# Designing a nanobody against a bacterial cysteine methyltransferase

A tyrosine on a short helix of the target, a bacterial cysteine methyltransferase, lay at the centre of the binding site, with nanobody side chains gathered around it. All structures and binding effects described here were predicted by computer, and none was measured at the bench.

Target sequence: METTEAHTLYDRIYAVVRQIPHRQVATYGQIAAIVGNCTARVVGFAMAAVPAGTDIPWHRVLNSQGKVSDRRGGDGSIRQRHRLEDEGVHFDPHGRVDFYSVGWDGTAEEGPSA

Starting nanobody: EVQLVESGGGLVQPGRSLTLSCAASGFISTIKLVGWYRQAPGKQRELVAAINVYVTIYADSVKGRFTISRDNAKNSIYLQMNSLRPEDTALYYCAARETYNGRRLHYWGQGTQVTVSS

In silico complex, binder last:
Amino acid sequence: METTEAHTLYDRIYAVVRQIPHRQVATYGQIAAIVGNCTARVVGFAMAAVPAGTDIPWHRVLNSQGKVSDRRGGDGSIRQRHRLEDEGVHFDPHGRVDFYSVGWDGTAEEGPSA
Amino acid sequence: EVQLVESGGGLVQPGRSLTLSCAASGFISTIKLVGWYRQAPGKQRELVAAINVYVTIYADSVKGRFTISRDNAKNSIYLQMNSLRPEDTALYYCAARETYNGRRLHYWGQGTQVTVSS
């Protein structure tokens, strides 16, 4: 059907997500903006579809409120939070990270500033 | 080095608006992530809003009422605060974060007071 196009887009999403450093996070919208021609919702689908046994750090992708997604069957949300806490990311009592403190800048390269 | 100076705070009635400005002395265009924090009496400092080139994040309590923006040409960061409530009363701080040569550098302003009361 459209699995080939979806795989290509998901591969681009995964390539961006792999760039998120340890102890840093990004939002679904941020990933979508970096990928281009992509929505935050599609990034969410791609995170849910991460193949088992890969090193794609889907746990570092949060919603626009700085929270893990709080859906039914909360085991996934709990595991995601625990993985981030193990990396040293702190959540406030409302389940929000401080995006200023742990937010990813969106670039891996430290190019010359001048 | 970047130095940040906030302005625009004051005493206003509930429901009114204020615009906070944050003037930077260095080139803000090299700074990827900027934000506004606030600290109310007896409370911990909390992030109000943050913005980078890709996304904007707001605290739940201000979403829909506050808008953060940046103007790299004017070397400034703004917080438009609409529909102000007494619980928005706080000292508001501008913040900027850059990564240079693998290091994270943080810059803070001194703060500007916003008081919302009848």
């Amino acid at each position: 059907m459209e699995t080939t196009e979806a795989h290509t887009l998901y591969d681009r999403i995964y390539a961006v997500v792999r760039q998120i450093p340890h102890r840093q996070v990004a939002t679904y919208g941020q990933i979508a903006a970096i990928v281009g021609n992509c929505t935050a919702r599609v990034v969410g689908f791609a995170m849910a579809a991460v193949p088992a046994g890969t090193d794609i750090p889907w746990h570092r992708v949060l919603n626009s409120q700085g929270k893990v997604s709080d859906r039914r069957g909360g085991d996934g949300s709990i595991r995601q939070r625990h993985r981030l806490e193990d990396e040293g990311v702190h959540f406030d009592p409302h389940g929000r990270v401080d995006f200023y403190s742990v937010g990813w800048d969106g670039t891996a390269e430290e190019g010359p500033s001048a | 080095e970047v130095q940040l100076v906030e302005s625009g705070g004051g005493l206003v009635q509930p429901g009114r608006s204020l615009t906070l400005s944050c003037a930077a002395s260095g080139f803000i265009s090299t700074i990827k992530l900027v934000g506004w924090y606030r600290q109310a009496p007896g409370k911990q400092r909390e992030l109000v809003a943050a913005i980078n080139v890709y996304v904007t994040i707001y605290a739940d309590s201000v979403k829909g009422r506050f808008t953060i923006s940046r103007d790299n040409a004017k070397n400034s960061i703004y917080l438009q605060m609409n529909s102000l409530r007494p619980e928005d009363t706080a000292l508001y701080y501008c913040a900027a974060r850059e990564t240079y040569n693998g290091r994270r550098l943080h810059y803070w302003g001194q703060g500007t007071q916003v008081t919302v009361s009848s």

Residues are numbered sequentially along each chain, not by an antibody scheme. The central tyrosine, target Tyr100, was met by binder Leu33 in CDR1, Tyr37 and Leu47 in the framework, and Ala95, Ala96 and Arg97 in CDR3. CDR2 reached target Phe99 and the helix carrying Gln30, Ala33 and Ile34, while CDR1 and CDR3 both contacted Asp105 in a target loop.

Every change was made in the binder. Each mutant was built on, and compared with, the best design at that point, called the parent sequence.

## Mutant 1

With Thr30 to Asp, Ile31 to Phe and Arg104 to Phe, predicted binding improved. In CDR1, position 30 stayed free of steady contact, while Phe31 newly rested against target Thr107. In CDR3, Phe104 gave up the arginine's hydrogen bonds to the backbone of target Ser101 and Gly103, kept its contact with Gln24 and added Val102, a suitable nonpolar partner for a ring.

Elsewhere, binder Lys32 gained a salt bridge and Leu33 a backbone hydrogen bond to target Asp105, while binder Asp60 lost its salt bridge to target Lys67. No change could be credited alone, and all three were carried forward.

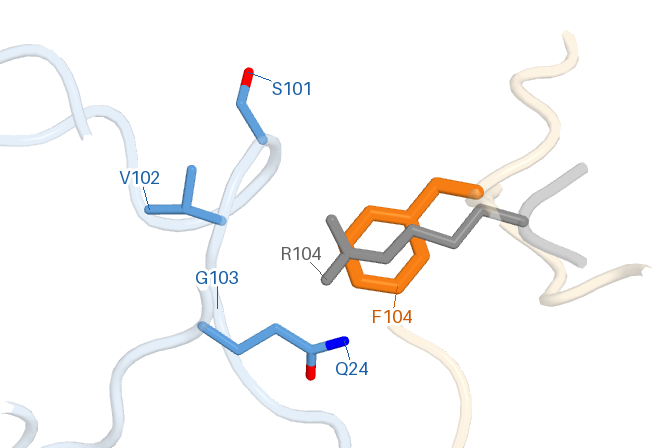
Arg104 to Phe beside target Gln24, Ser101, Val102 and Gly103, with the old side chain gray, the new one orange and target residues blue. Dashes in these pictures mark polar contacts in a single prediction; only those that persist from model to model count as bonds in the text.

## Mutant 2

In our computational screen, Lys32 to Arg, Ile57 to Arg and Phe104 to Asp were predicted to weaken binding sharply. No reliable binding arrangement emerged. In the parent sequence, Lys32 had paired with target Asp105, Ile57 had touched target Phe99, and Phe104 had lain against target Gln24 and Val102. Putting charges into those last two packing positions may have been the problem.

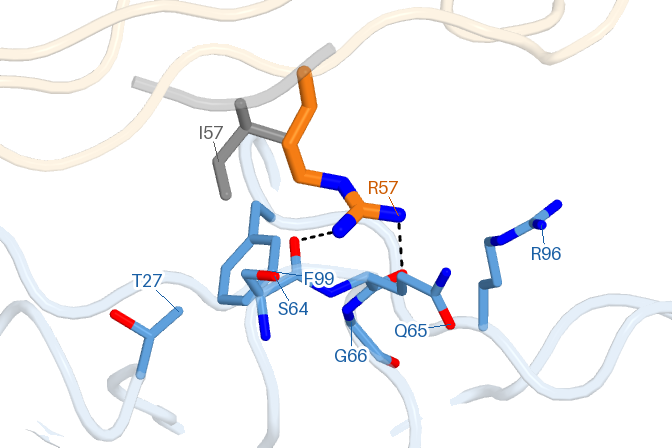
Ile57 to Arg near target Thr27, Ser64, Arg96 and Phe99.

## Mutant 3

Logged outcome for Tyr54 to Phe, Ala95 to His and Arg97 to Tyr: binder predicted to be far looser than the parent sequence. The mutant could not be placed with confidence. Tyr54 had covered the target's Gln30 helix and lost only its hydroxyl. The CDR3 changes were more drastic, putting a ring where a methyl group had met target Tyr100 and removing an arginine that had bonded to the target backbone and Asp105. They seemed the likelier cause, though neither was isolated.

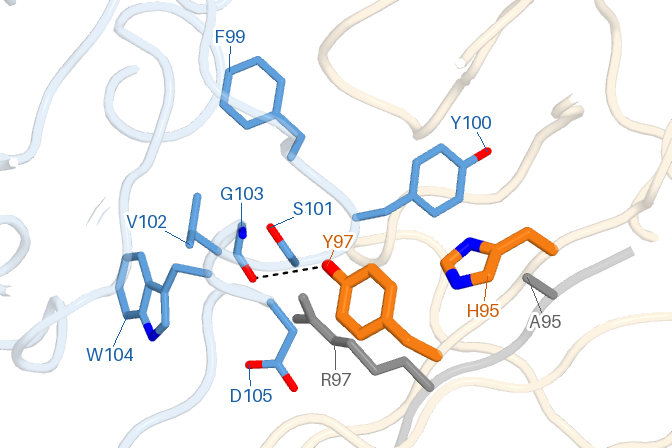
Arg97 to Tyr and Ala95 to His beside target Tyr100, Gly103 and Asp105.

## Mutant 4

With Val55 to Leu, Ala95 to Met and Arg97 to Trp, modelled binding weakened greatly. Val55 had touched target Phe99, and the other two had sat against target Tyr100. The replacements were all bulkier and hydrophobic, and no dependable complex formed. Crowding, or loss of the arginine's polar bonds, could have outweighed any extra nonpolar surface.

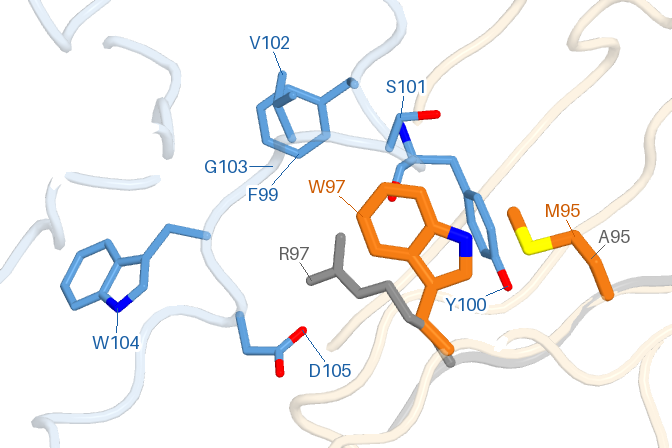
Arg97 to Trp and Ala95 to Met, overlaid on the earlier design's pose near target Phe99, Tyr100 and Asp105.

## Mutant 5

The screen predicted that Phe31 to Thr, Val34 to Leu and Tyr54 to Lys would weaken binding severely. Phe31 had leaned on target Thr107, and Val34 had only grazed target Tyr100. Tyr54 had spread across target Gln30, Ala33, Ile34 and Gly106, a partly nonpolar patch that probably suited a ring better than a charged lysine. The mutant's placement was too uncertain to check this.

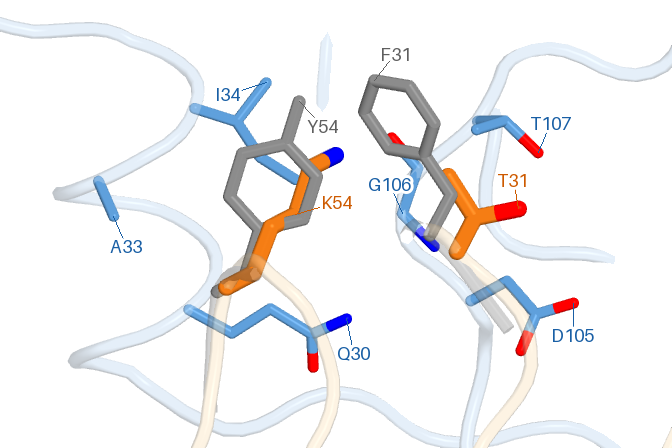
Tyr54 to Lys and Phe31 to Thr, overlaid on the earlier design's pose near target Gln30, Ala33, Ile34 and Thr107.

## Mutant 6

Logged outcome for Phe31 to Asn, Ala96 to Leu and Phe104 to Pro: binder expected to be much looser than the parent sequence. No trustworthy pose was found. The rings that had met target Thr107, Gln24 and Val102 were gone, and a larger residue stood where Ala96 had made a backbone hydrogen bond to target Tyr100. Proline, which restricts the backbone, may also have reshaped CDR3.

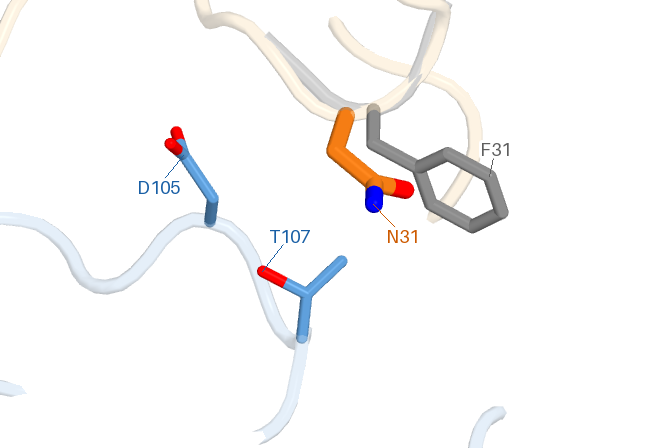
Phe31 to Asn, overlaid on the earlier design's pose beside target Asp105 and Thr107.

## Mutant 7

With Ile57 to Val, computed binding improved. This CDR2 residue rested against target Phe99 both before and after, so the contacts did not explain the gain. Valine is branched and nonpolar like isoleucine but one carbon smaller, and it may have fitted more easily. Val57 joined the parent sequence.

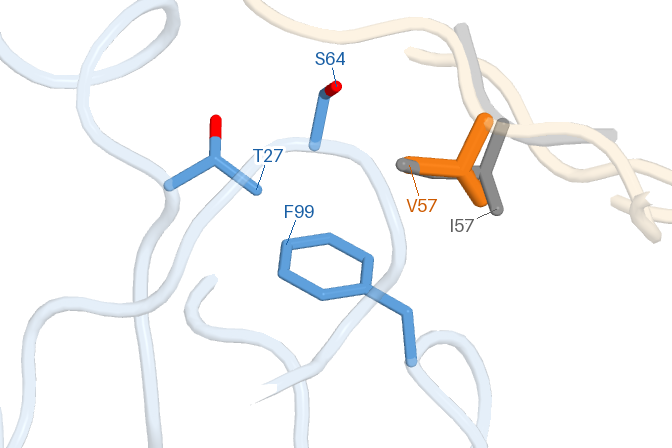
Ile57 to Val beside target Thr27, Ser64 and Phe99.

## Mutant 8

In our computational screen, Val34 to Ile, Ala96 to Ile and Thr99 to Arg were predicted to leave binding about unchanged. Binder position 34 still only brushed target Tyr100, and position 96 kept its backbone hydrogen bond to that residue despite the larger side chain.

Where Thr99 had hydrogen-bonded to target Asp105, Arg99 formed a salt bridge and also reached target Thr107 and Glu109. Binder His106 gained a hydrogen bond to target Tyr100. However, binder Lys32, Leu33 and Arg97 lost their bonds to Asp105, suggesting that the new arginine had displaced existing partners. The changes were not kept.

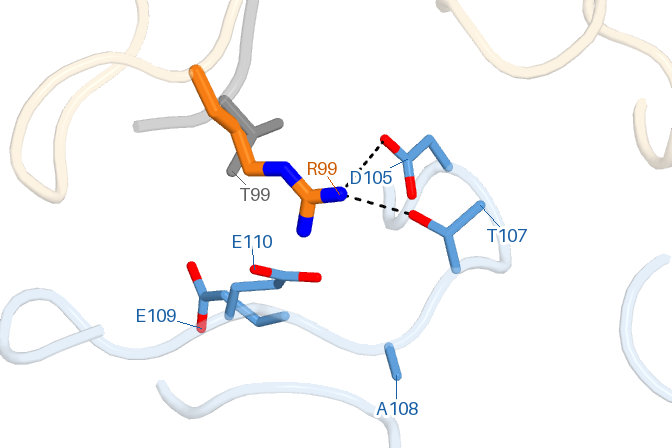
Thr99 to Arg beside target Asp105, Thr107 and Glu109.

## Mutant 9

Logged outcome for Thr56 to Ala, Glu98 to Arg and the binder's own Tyr100 to Val: binder predicted to be tighter than the parent sequence. None of these positions, the first in CDR2 and the others in CDR3, held a steady target contact before or after.

The differences lay elsewhere. Binder Asn52 gained a hydrogen bond to the backbone of target Trp104, and binder His106 gained one to target Tyr100. In CDR1, Phe31 left target Thr107, Leu33 lost its backbone bond to target Asp105, and Lys32 went from a salt bridge with Asp105 to simple packing. The benefit was presumably indirect, perhaps through loop shape. All three changes were carried forward.

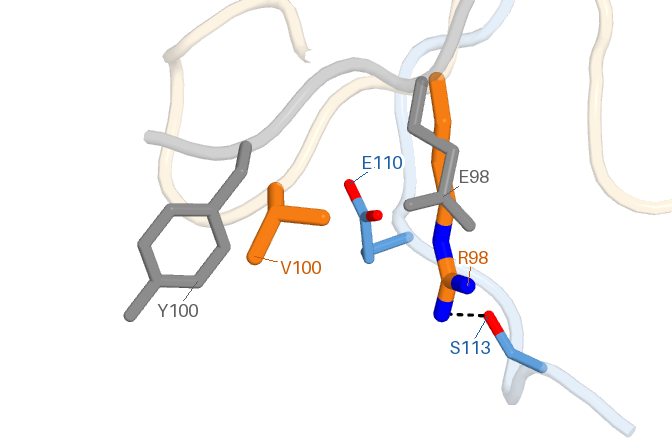
Binder Glu98 to Arg and Tyr100 to Val, with target Glu110 and Ser113.

## Mutant 10

With Leu33 to Val, predicted binding held steady. The shorter CDR1 side chain lost target Phe99 and Gly103, picked up Asp105 and stayed against Tyr100. Keeping a nonpolar contact with that central tyrosine may have been enough. The parent sequence retained Leu33.

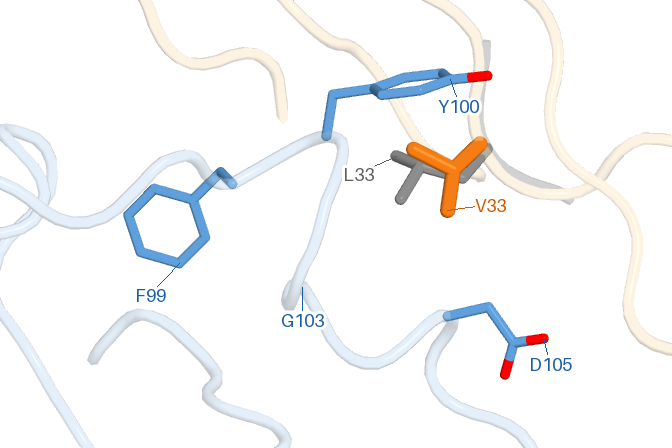
Leu33 to Val among target Phe99, Tyr100, Gly103 and Asp105.

## Mutant 11

In the screen, Tyr54 to Asn was predicted to weaken binding. Asparagine still touched target Gln30 and Ile34 and added a hydrogen bond to Gln30, but no longer reached Ala33 or Gly106. Binder Leu33 also lost contact with target Phe99, as did binder Ala50 with target Tyr100. The new hydrogen bond apparently could not replace the broad surface of the ring, and Tyr54 stayed.

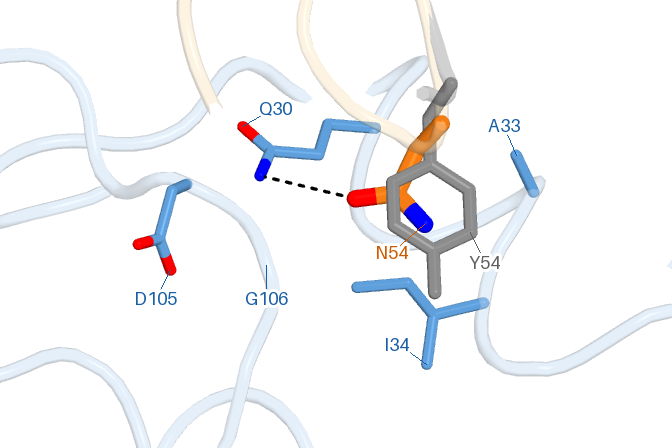
Tyr54 to Asn beside target Gln30, Ala33, Ile34 and Gly106.

## Mutant 12

Logged outcome for Arg97 to Met: binder computed to be far looser than the parent sequence. This change alone left no credible complex. Arg97 had lain against target Tyr100, bonded to it through its own backbone, and donated hydrogen bonds to the backbone of target Tyr100 and Gly103. Methionine offers a long, flexible chain but no charged, hydrogen-donating tip. That tip was therefore probably essential, which also fitted the results with tyrosine and tryptophan in mutants 3 and 4.

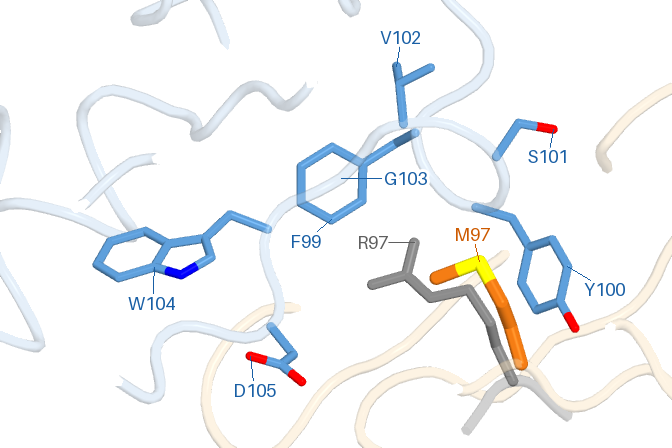
Arg97 to Met, overlaid on the earlier design's pose near target Tyr100, Gly103 and Asp105.

## Mutant 13

With Phe27 to Tyr, Ala50 to Gly and Tyr54 to Asn, predicted binding fell steeply. The nanobody had no well-defined position on the target. Phe27 had made no lasting contact, whereas the methyl group of Ala50 in CDR2 had touched target Tyr100. The drop exceeded that for Asn54 alone, so losing this methyl, or loosening CDR2 with glycine, may have added to the cost.

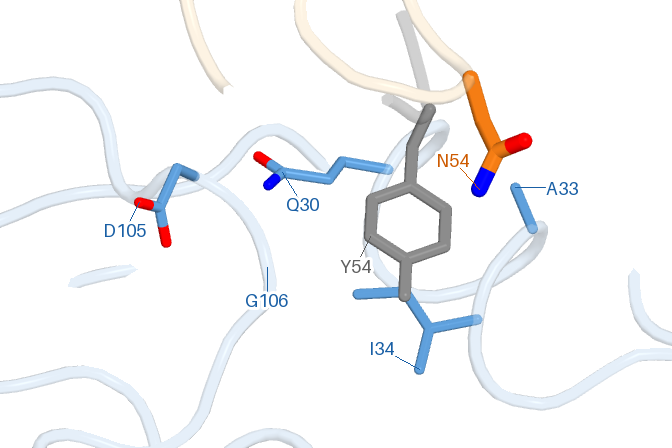
Tyr54 to Asn with target Gln30, Ala33, Ile34, Asp105 and Gly106.

## Mutant 14

Our computational screen predicted that Tyr107 to Phe would leave binding essentially unchanged. Either ring, at the end of CDR3, made only glancing contact with target Tyr100, so the hydroxyl appeared to contribute little. The change was not adopted.

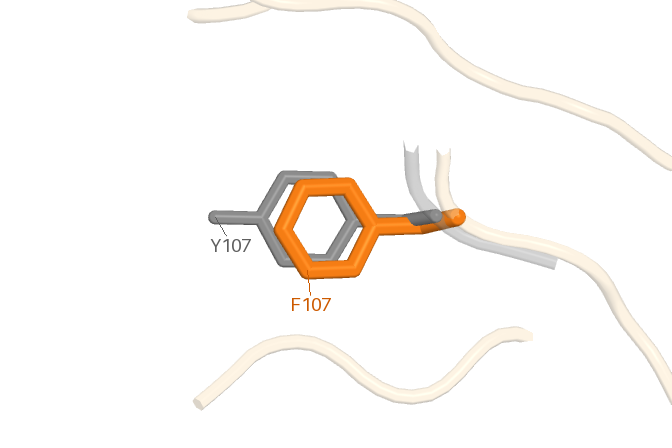
Tyr107 to Phe, with no target residue close enough to be drawn.

## Mutant 15

Logged outcome for Lys32 to Tyr: binder predicted to be much looser than the parent sequence. Lys32 in CDR1 had rested against target Asp105, and the mutant gave no reliable pose. Even without a steady salt bridge, a flexible, positive side chain probably suited this acidic loop better than a bulky neutral ring.

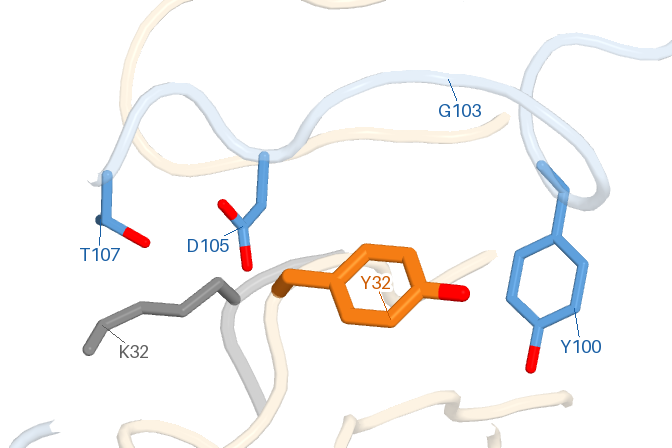
Lys32 to Tyr, overlaid on the earlier design's pose near target Gly103, Asp105 and Thr107.

## Mutant 16

With Asp30 to Gly, modelled binding stayed about level. Neither residue made a lasting target contact from this CDR1 position, suggesting that the aspartate acquired in mutant 1 mattered little by this stage. The parent sequence was left as it was.

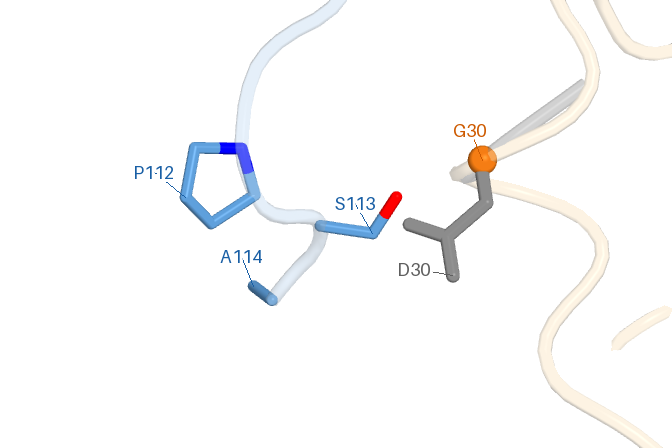
Asp30 to Gly, with target Pro112, Ser113 and Ala114.

## Mutant 17

In our computational screen, Val57 to Leu, Arg98 to Glu and Phe104 to Arg were predicted to make little difference to binding. Leu57 kept target Phe99 and also reached Thr27 and Ser64, while binder position 98 remained without steady contact. Position 104 traded packing against target Gln24 for a hydrogen bond to the backbone of target Ser101.

Glu98 and Arg104 were the starting residues, so either their earlier replacement had mattered little or Leu57 offset their return. The changes were not carried forward.

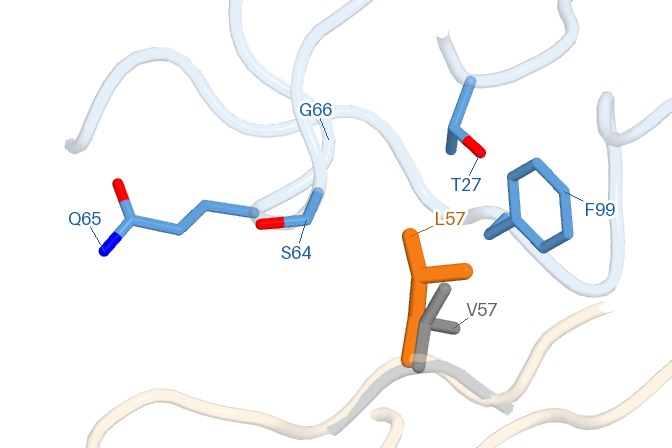
Val57 to Leu beside target Thr27, Ser64 and Phe99.

## Mutant 18

Logged outcome for Leu33 to Gly, Ala50 to Lys and Ala96 to Gly: binder expected to be far looser than the parent sequence. All three original residues had contacted target Tyr100, and no convincing complex remained. The glycines removed nonpolar surface and freed the backbone, while lysine put a long, charged chain in place of a methyl. Together they probably disrupted the pocket around the tyrosine.

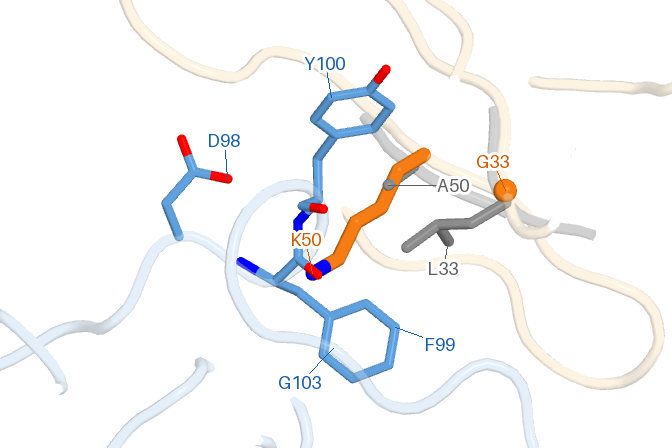
Ala50 to Lys and Leu33 to Gly, overlaid on the earlier design's pose near target Asp98, Phe99, Tyr100 and Gly103.

## Mutant 19

With Phe27 to Leu, computed binding held steady. This CDR1 position had no persistent target contact with either hydrophobic residue, consistent with its lying outside the interface. Phe27 was retained.

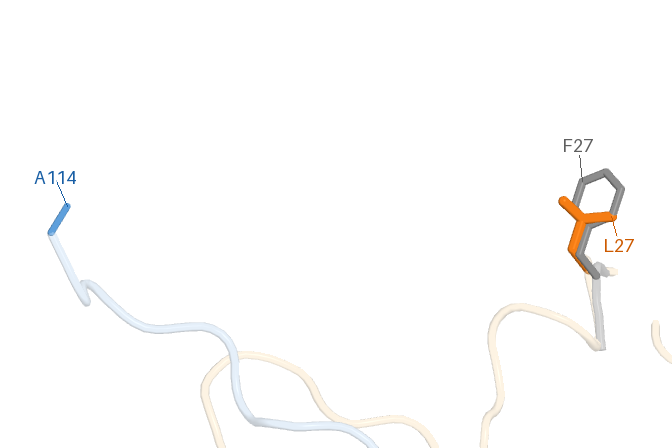
Phe27 to Leu, with target Ala114.

## The best design

The best design was mutant 9, which carried Thr30 to Asp, Ile31 to Phe, Thr56 to Ala, Ile57 to Val, Glu98 to Arg, Tyr100 to Val and Arg104 to Phe. It was predicted to bind far better than the starting nanobody, with moderate confidence in the modelled interface.

Final sequence: EVQLVESGGGLVQPGRSLTLSCAASGFISDFKLVGWYRQAPGKQRELVAAINVYVAVYADSVKGRFTISRDNAKNSIYLQMNSLRPEDTALYYCAARRTVNGRFLHYWGQGTQVTVSS

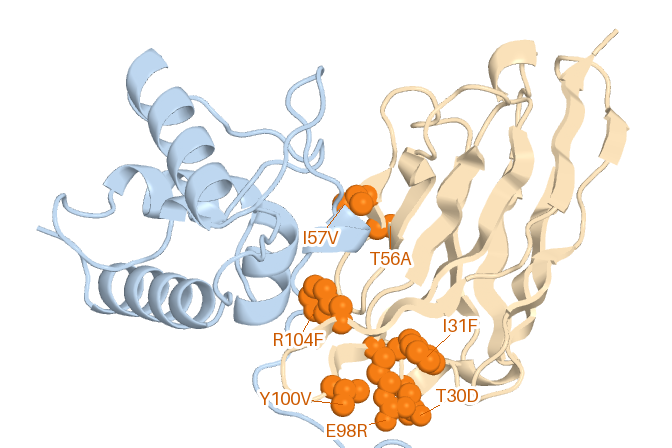
The whole final complex, with the target pale blue, the binder pale orange and side chains that differ from the start as orange spheres.

## What this target wants from a binder

The predictions favored a close-fitting pocket around target Tyr100, lined by binder Leu33, Tyr37, Leu47 and His106 and the small side chains of Ala50 and Ala95. They strongly favored arginine at binder position 97, bonding to the target backbone, and lysine over tyrosine at 32, beside target Asp105. In CDR2 they preferred tyrosine at 54, across the target's Gln30 helix, and valine over isoleucine at 57, against target Phe99. Polar contacts completed the site, linking binder Tyr37, Asn52 and Asp60 to target Asp98, Trp104 and Arg96 respectively.

The single changes tried at binder positions 27, 30, 33 and 107 were tolerated, and added contacts did not necessarily improve predicted binding. The clearest things to avoid were replacing Arg97, putting tyrosine at 32 and trading the Tyr54 ring for a small polar group. On the less direct evidence of combined changes, the predictions also disfavored bulk at 95, glycine or lysine at 50, and a charge at 57.